# Shaping a minibinder against a toxin-antitoxin toxin

The target is the toxin component of a toxin-antitoxin system, or possibly one domain of it. Its binding site is a stretch of β-strands rich in aromatic side chains, bordered by loops.

Target sequence: MTYRVDLAFRVEESLANLPGKGQQEIFETIAAALVRPDSWPPPGGRHGAFYWGPRSWVAFAAYLDGIEVYDMGWAG

The starting design, a helical minibinder of 70 residues: SVEARKRRLRRYIRLLKSNGFTNEDILKGVDVFEEYLDLINELLESPDYTEEKEDELLQEMLEKMREAVA

In silico complex, binder last:
Amino acid sequence: MTYRVDLAFRVEESLANLPGKGQQEIFETIAAALVRPDSWPPPGGRHGAFYWGPRSWVAFAAYLDGIEVYDMGWAG
Amino acid sequence: SVEARKRRLRRYIRLLKSNGFTNEDILKGVDVFEEYLDLINELLESPDYTEEKEDELLQEMLEKMREAVA
Repeated sequence: MTYRVDLAFRVEESLANLPGKGQQEIFETIAAALVRPDSWPPPGGRHGAFYWGPRSWVAFAAYLDGIEVYDMGWAG
Repeated sequence: SVEARKRRLRRYIRLLKSNGFTNEDILKGVDVFEEYLDLINELLESPDYTEEKEDELLQEMLEKMREAVA
């Protein structure tokens, strides 16, 4: 199954202001979330999903066909 | 609704930031953050929900986050 990833406008802006390493680490965190759909909250469940890597995190909403990333942070 | 849930998580992240937690601090305390998100979600689904109970959980979260990132 192929999942969609939508990035909210704020997230696109924040990514554009990060160095390439930050962009890469945010996309790696998103990719890790996508390969674990069993860990996503069901639609209508608890407030948004939060996922993280070593230096990055994302907040996303889960849908049947993918995720929307609406917030993020990078610690580098 | 999905939009309400998104607003709540953004609000909690903003609460952490306004209390001085950086992105690095959020990552260091992530297990605490996730624990309190689950507790708040259980409260929101409960007939016993009040804003005061949500505030109490958020204040507990802030205290536990301070300990976790110290």

Every structure and outcome here reflects a computer prediction of the interface, and none comes from a laboratory measurement.

The binder's first helix runs past target Tyr70 and the loop from Gly44 to Gly48, while its second helix lies over target Phe50, Trp52 and Trp57. All mutations are in the binder. Each mutant is compared with the parent sequence, meaning the best design so far, and replaces it only by ranking higher.

## The edges of the site and the second helix

Suppose arginine 5 to tyrosine and asparagine 23 to valine are introduced together. What happens to binding? It is predicted to weaken greatly. Binder Arg5 lies along the target loop and hydrogen bonds to the Gly45 backbone, while binder Asn23 hydrogen bonds to target Trp57 and the Trp74 backbone. Valine has no polar group to offer, and tyrosine is stiffer than arginine. However, the mutant has no reliable modelled position on the target, and neither mutation can be singled out.

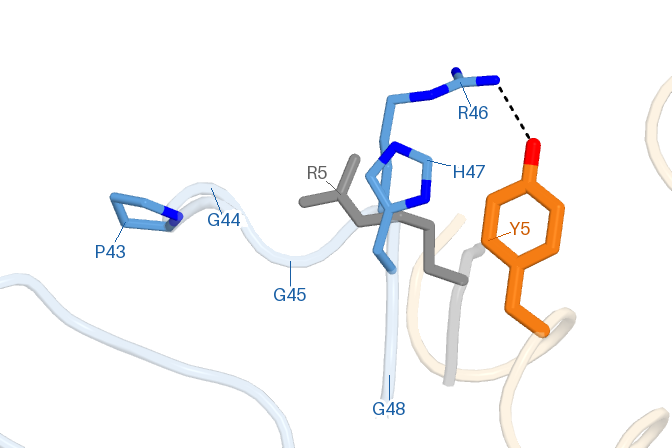
Arginine 5 to tyrosine beside target Pro43 to Gly48, with the old side chain gray, the new one orange and target residues blue. The close-ups each come from a single predicted structure, whose polar contacts are dashed; the text counts only contacts that most of the models share.

Would asparagine 23 to tryptophan with asparagine 41 to tyrosine make the binder better? Probably not; it looks far worse in the prediction. Binder Asn41 only grazes target Arg46 and His47, whereas Asn23 nestles against target Gly73, Trp74 and Ala75. A bulky indole may not fit that niche, though no dependable complex emerges to show it.

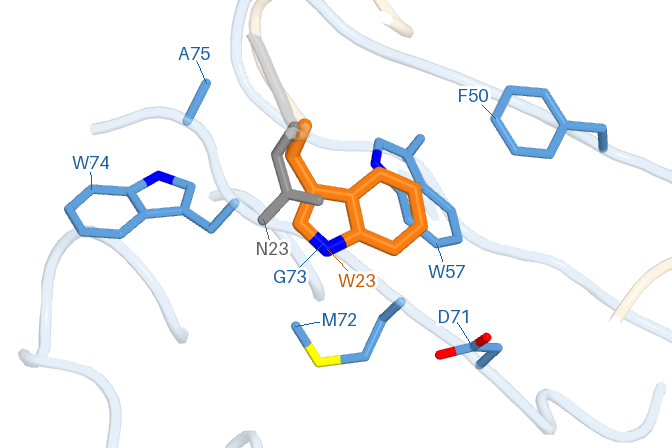
Asparagine 23 to tryptophan, laid onto the parent's pose, near target Trp57, Gly73, Trp74 and Ala75.

If aspartate 38 to glutamine and isoleucine 40 to serine are made, does the binder lose grip? Yes, its predicted grip loosens sharply. Neither original residue touches the target steadily, so the contacts do not explain this. Losing a negative charge, or a hydrophobic side chain that may support the fold, could act indirectly.

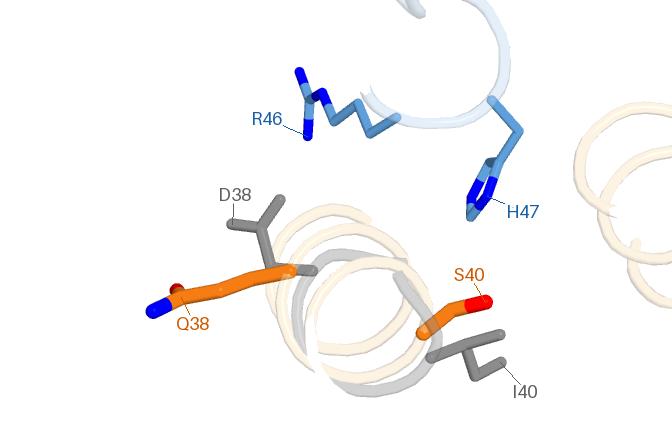
Aspartate 38 to glutamine and isoleucine 40 to serine, laid onto the parent's pose, with target Arg46 and His47.

Is it true, as a colleague might think, that arginine 5 to alanine with phenylalanine 33 to tyrosine binds more poorly than the parent sequence? Yes, much more poorly, according to the prediction. Alanine removes most of the side chain that lies against target Gly44, Arg46 and His47, and tyrosine adds a hydroxyl to the ring resting on target Phe50. The mutant's placement is uncertain, and this pair alone cannot separate the effects.

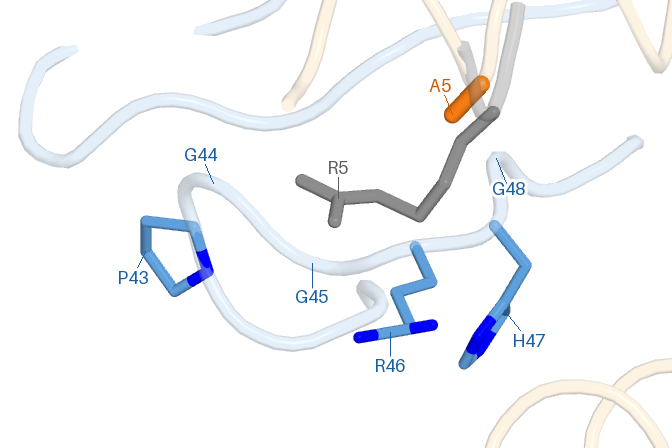
Arginine 5 to alanine beside target Gly44, Gly45, Arg46 and His47.

With lysine 17 to methionine and glutamate 34 to tryptophan, does the binder become less sticky? Yes, it is expected to be far less sticky. Binder Lys17 merely brushes target Trp57, while Glu34 rests against target Trp52. Another large ring might crowd Trp52, but the mutant never settles into a convincing complex, and either mutation could contribute.

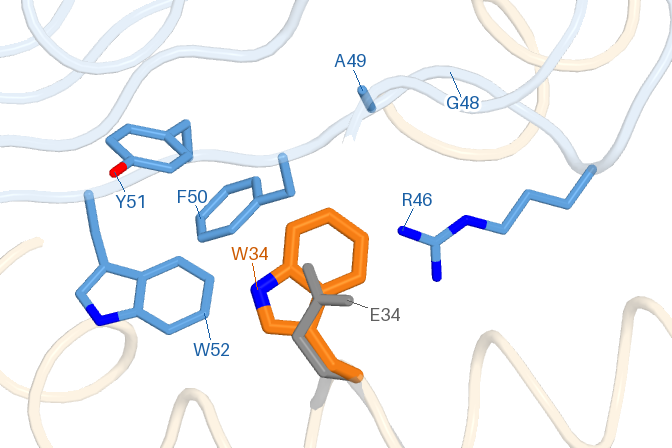
Glutamate 34 to tryptophan, overlaid on the parent's pose, near target Arg46, Phe50 and Trp52.

## Along the aromatic strands

Should we expect asparagine 23 to histidine to boost binding? No, expect a steep decline. This mutation comes alone, so position 23 is sensitive in its own right. Histidine can form hydrogen bonds, but its ring probably cannot reproduce the fit of the small amide between target Trp57 and the Trp74 backbone. The binder can no longer be placed with confidence.

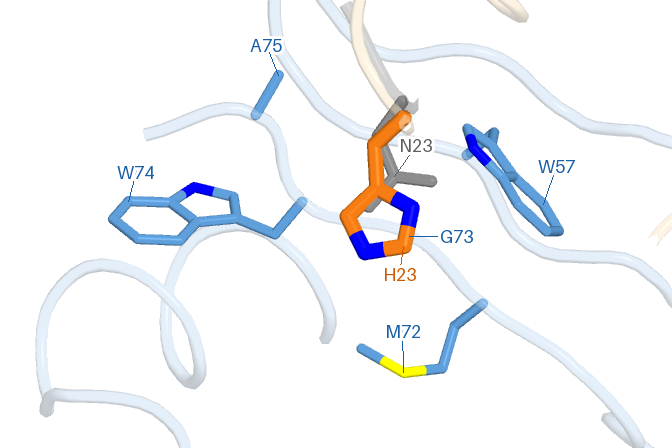
Asparagine 23 to histidine among target Trp57, Gly73, Trp74 and Ala75.

Suppose the binder receives isoleucine 26 to methionine and valine 30 to leucine. How does binding respond? It is computed to fall a long way. Binder Ile26 sits on target Trp57, and Val30 sits on target Phe50 and Trp52. Both replacements remain hydrophobic, yet no trustworthy arrangement results, which suggests that shape matters at one or both positions.

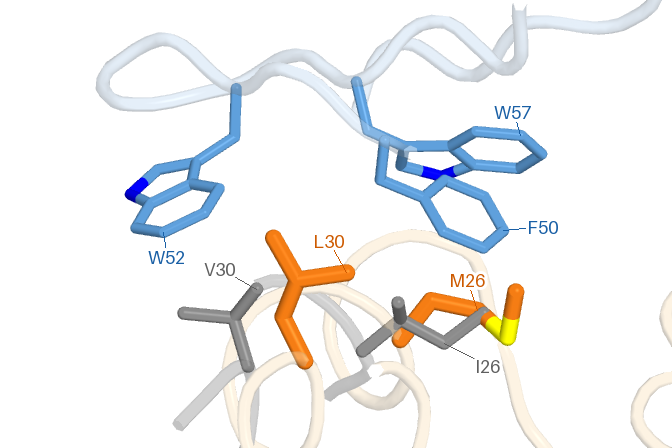
Isoleucine 26 to methionine and valine 30 to leucine over target Phe50, Trp52 and Trp57.

Would phenylalanine 33 to tyrosine on its own improve the binder? Probably not; the modelled mutant is far worse, with no clear seat on the target. Binder Phe33 meets target Phe50, and the added hydroxyl may be costly to accommodate in such nonpolar surroundings. This mutation could account for the earlier loss when it accompanies alanine 5, leaving the alanine's effect unknown.

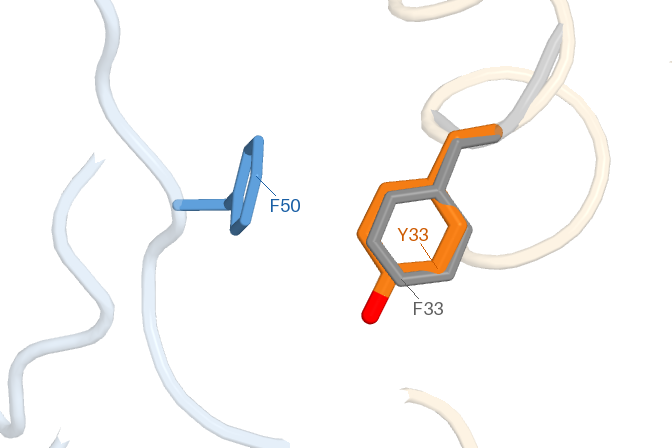
Phenylalanine 33 to tyrosine, laid onto the parent's pose, beside target Phe50.

Does a mutant carrying leucine 27 to arginine and glutamate 34 to serine lose its hold? Yes, its predicted hold is much looser. Binder Leu27 spans target Trp52, Arg55, Ser56 and Trp57. An arginine there might be repelled by Arg55, and serine 34 may be too short to reach Trp52. Without a reliable structure, both explanations are tentative.

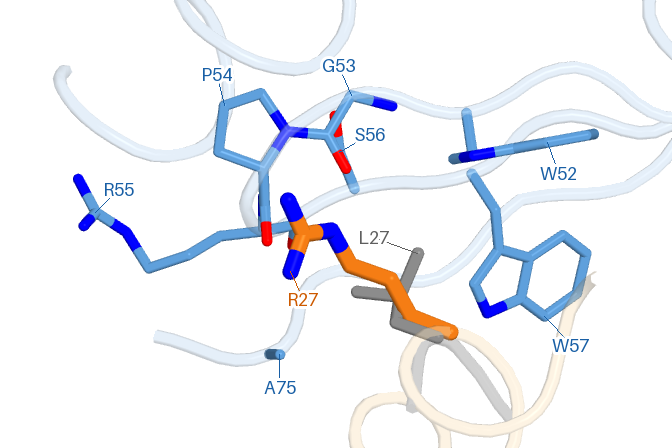
Leucine 27 to arginine, overlaid on the parent's pose, near target Trp52, Arg55, Ser56 and Trp57.

Is it fair to suspect that isoleucine 26 to phenylalanine with valine 30 to leucine binds more poorly? Yes, predicted binding is far poorer, and the binder's position is unresolved. Both mutations enlarge side chains that already touch the target's aromatic rings. Leucine 30 is shared with the methionine 26 mutant, so it may cause both losses, or position 26 may need its isoleucine.

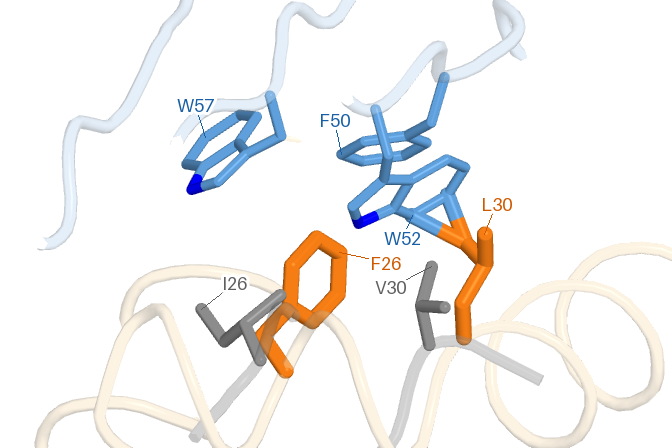
Isoleucine 26 to phenylalanine and valine 30 to leucine over target Phe50, Trp52 and Trp57.

Do isoleucine 26 to glutamate and asparagine 41 to lysine make the binder less sticky? Yes, far less in the prediction, which finds no firm placement. Glutamate puts a charge where a hydrocarbon covers target Trp57, and lysine brings a positive charge near target Arg46. Either could be unfavorable.

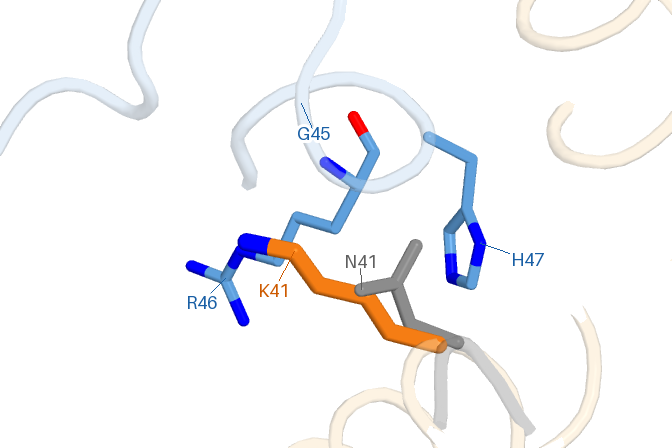
Asparagine 41 to lysine, laid onto the parent's pose, near target Gly45, Arg46 and His47.

## The glycine-rich loop and the neighboring rings

Should we expect a boost from arginine 5 to serine? Yes, stronger binding is predicted. Binder Ser5 keeps the hydrogen bond to the target's Gly45 backbone, adds one to the Arg46 backbone, and still touches Arg46 and His47. Binder Val2 now reaches target Gly44, and Ile13 reaches target Phe50. A short hydroxyl side chain plausibly lets the helix settle against the loop while removing a positive charge near Arg46. This mutant becomes the parent sequence.

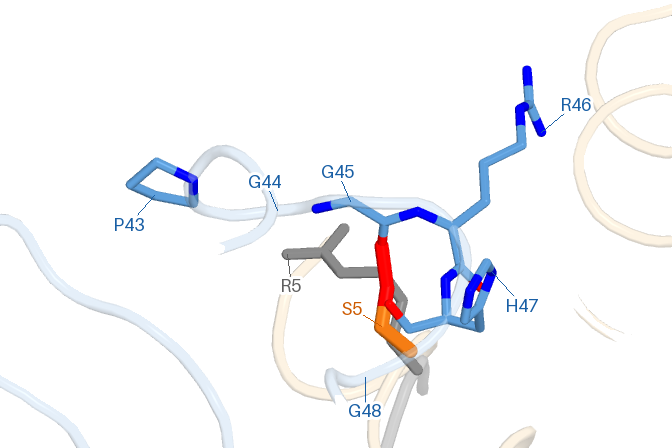
Arginine 5 to serine beside target Gly44, Gly45, Arg46 and His47.

Suppose valine 30 to arginine and leucine 37 to isoleucine are added. What happens to binding? It is predicted to improve. Binder Arg30 leaves target Phe50 but stays on Trp52, whose electron-rich ring may suit a long, positively charged side chain. Binder position 37 shifts from target His47 to Phe50.

Elsewhere, binder Leu9, Ile13 and Glu24 gain contact with target Phe50, Asp71 and Ala75, respectively. Binder Val2 and Lys6 part from target Tyr63 and Ala61, and Ser5 loses its bond to target Gly45. Neither mutation can take sole credit, and both pass into the parent sequence.

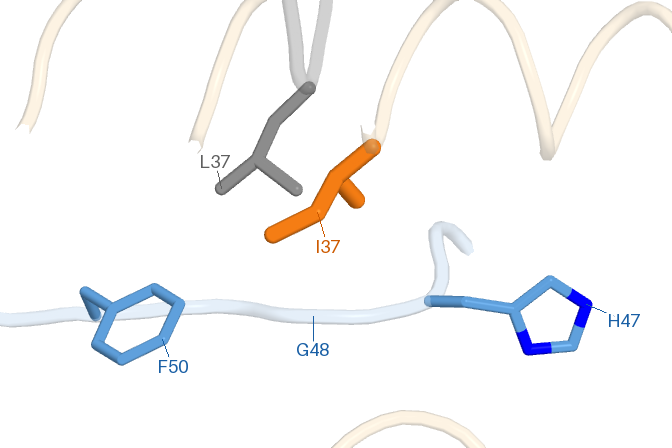
Leucine 37 to isoleucine near target His47, Gly48 and Phe50.

## Around target Trp57

If leucine 27 to valine is made, does the binder lose grip? Yes, its computed grip loosens. In the parent sequence, Leu27 touches target Trp52 and Arg55, whereas the shorter valine touches Arg55 and Ser56. Binder Ile37 also loses target Phe50, and Ile13 loses target Asp71. Binder Asn23 regains hydrogen bonds to target Trp57 and the Trp74 backbone, but these apparently do not repay the lost packing.

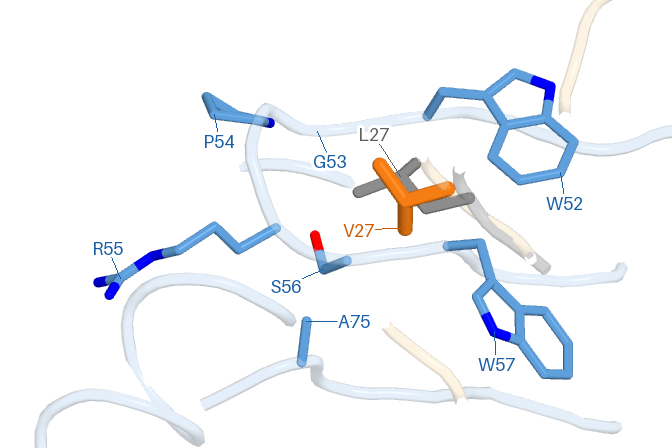
Leucine 27 to valine near target Trp52, Arg55, Ser56 and Trp57.

Is it true that isoleucine 13 to tyrosine binds more poorly than the parent sequence? Yes, by a wide predicted margin. Binder Ile13 fits among target Phe50, Trp57 and Asp71. A long, rigid phenol is probably too large for that space, although the mutant yields no credible complex to inspect.

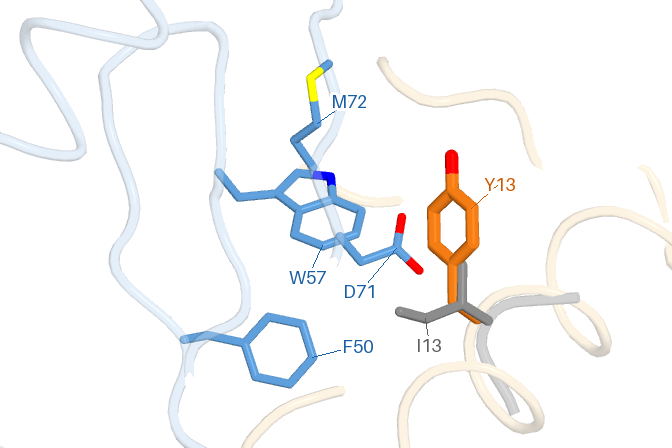
Isoleucine 13 to tyrosine among target Phe50, Trp57, Asp71 and Met72.

With asparagine 23 to threonine and arginine 30 to alanine, is the binder less sticky? Yes, it is modelled as much less sticky. Binder Thr23 touches target Gly73, Trp74 and Ala75, but the backbone hydrogen bond from position 23 to target Trp57 disappears. Binder Ala30 still meets target Trp52, with far less surface to offer. Binder Ile26, Ile13 and Glu24 lose target Trp57, Asp71 and Ala75, respectively. New contacts from binder Leu27 to target Ser56 and Trp57, and from binder Arg10 to target Asp71, seem not to compensate. The loss could stem from either mutation.

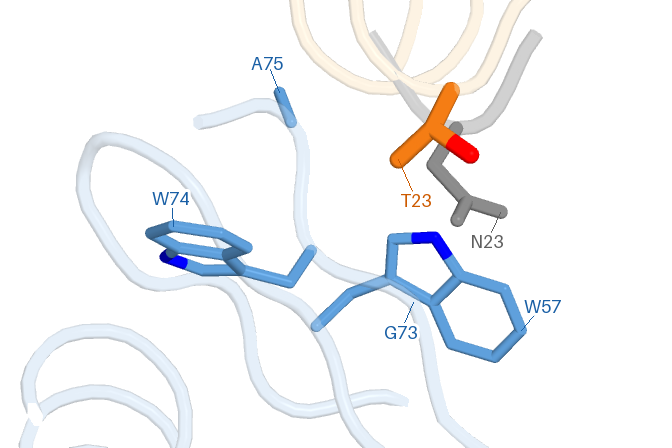
Asparagine 23 to threonine beside target Trp57, Gly73, Trp74 and Ala75.

## Around target His47 and Gly48

Should we expect leucine 9 to threonine with isoleucine 37 to leucine to boost binding? Yes, the prediction points to a gain. Binder Thr9 keeps leucine's contacts with target Gly48, Phe50 and Tyr70 and adds a hydrogen bond to the Gly48 backbone. With both a methyl and a hydroxyl, it seems suited to this border between rings and loop. Binder position 37, back to its starting leucine, stays on Phe50.

Binder Glu34 also gains a salt bridge to target Arg46, while Phe33 reaches target Trp52 and Lys6 regains target Ala61. The benefit belongs to the pair of mutations, and both enter the parent sequence.

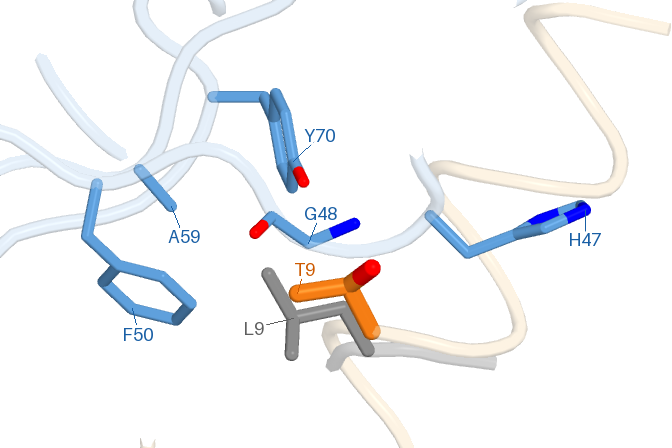
Leucine 9 to threonine among target His47, Gly48, Phe50, Ala59 and Tyr70.

Suppose asparagine 41 to tyrosine is introduced alone. What happens to binding? Little change is predicted. Binder Tyr41 lies against target Arg46 and His47 but gives up asparagine's hydrogen bond to the His47 backbone. Binder Ser5 loses target His47, and Thr9 loses its bond to target Gly48, while binder Val2 and Arg10 gain target Gly44 and Asp71. These exchanges appear to cancel, and the parent sequence stays. This also hints that tryptophan 23 drives the earlier loss alongside tyrosine 41, though that mutant has a different parent.

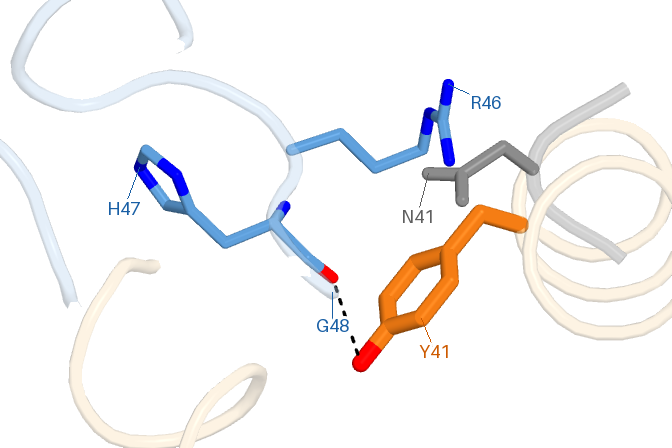
Asparagine 41 to tyrosine beside target Arg46, His47 and Gly48.

## The whole interface

The best design of the series: SVEASKRRTRRYIRLLKSNGFTNEDILKGRDVFEEYLDLINELLESPDYTEEKEDELLQEMLEKMREAVA

It differs from the start by arginine 5 to serine, leucine 9 to threonine and valine 30 to arginine. It ranks far above the starting design, and its interface is predicted with confidence.

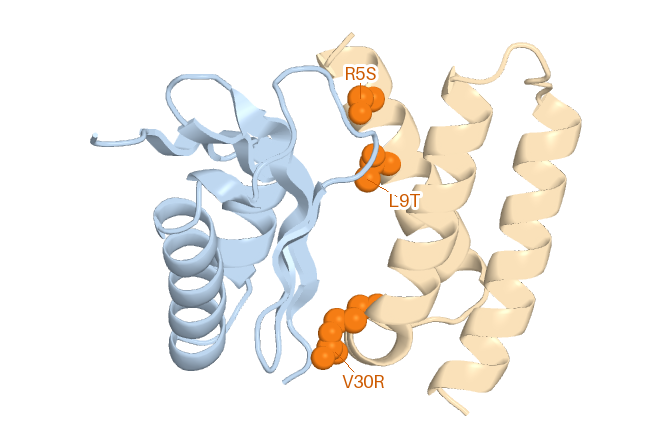
The final complex, with the target pale blue, the binder pale orange and the side chains that differ from the start as orange spheres.

Over the target's Phe50, Trp52 and Trp57, the predictions favor closely fitted hydrophobic side chains: binder Ile13, Ile26, Phe33 and Leu37, with Leu27 beside target Arg55. Arginine at binder position 30 appears to suit Trp52, though it is never tested alone.

At the edges they favor small polar side chains. Binder Ser5, Thr9 and Asn41 hydrogen bond to the target loop at His47 and Gly48, although position 41 also tolerates tyrosine. Binder Asn23 sits by target Trp57 and Gly73, and every mutant that replaces it fares far worse. Complementary charges complete the modelled interface, with binder Lys6 and Arg10 pairing with target Glu68 and Asp71, and binder Glu34 and Asp38 with target Arg46.

The predictions argue most directly against tyrosine at binder position 13 or 33, histidine at 23 and valine at 27. Replacing binder Ile26, Glu34, Asp38 or Ile40 also looks risky, although that evidence comes only from paired mutations.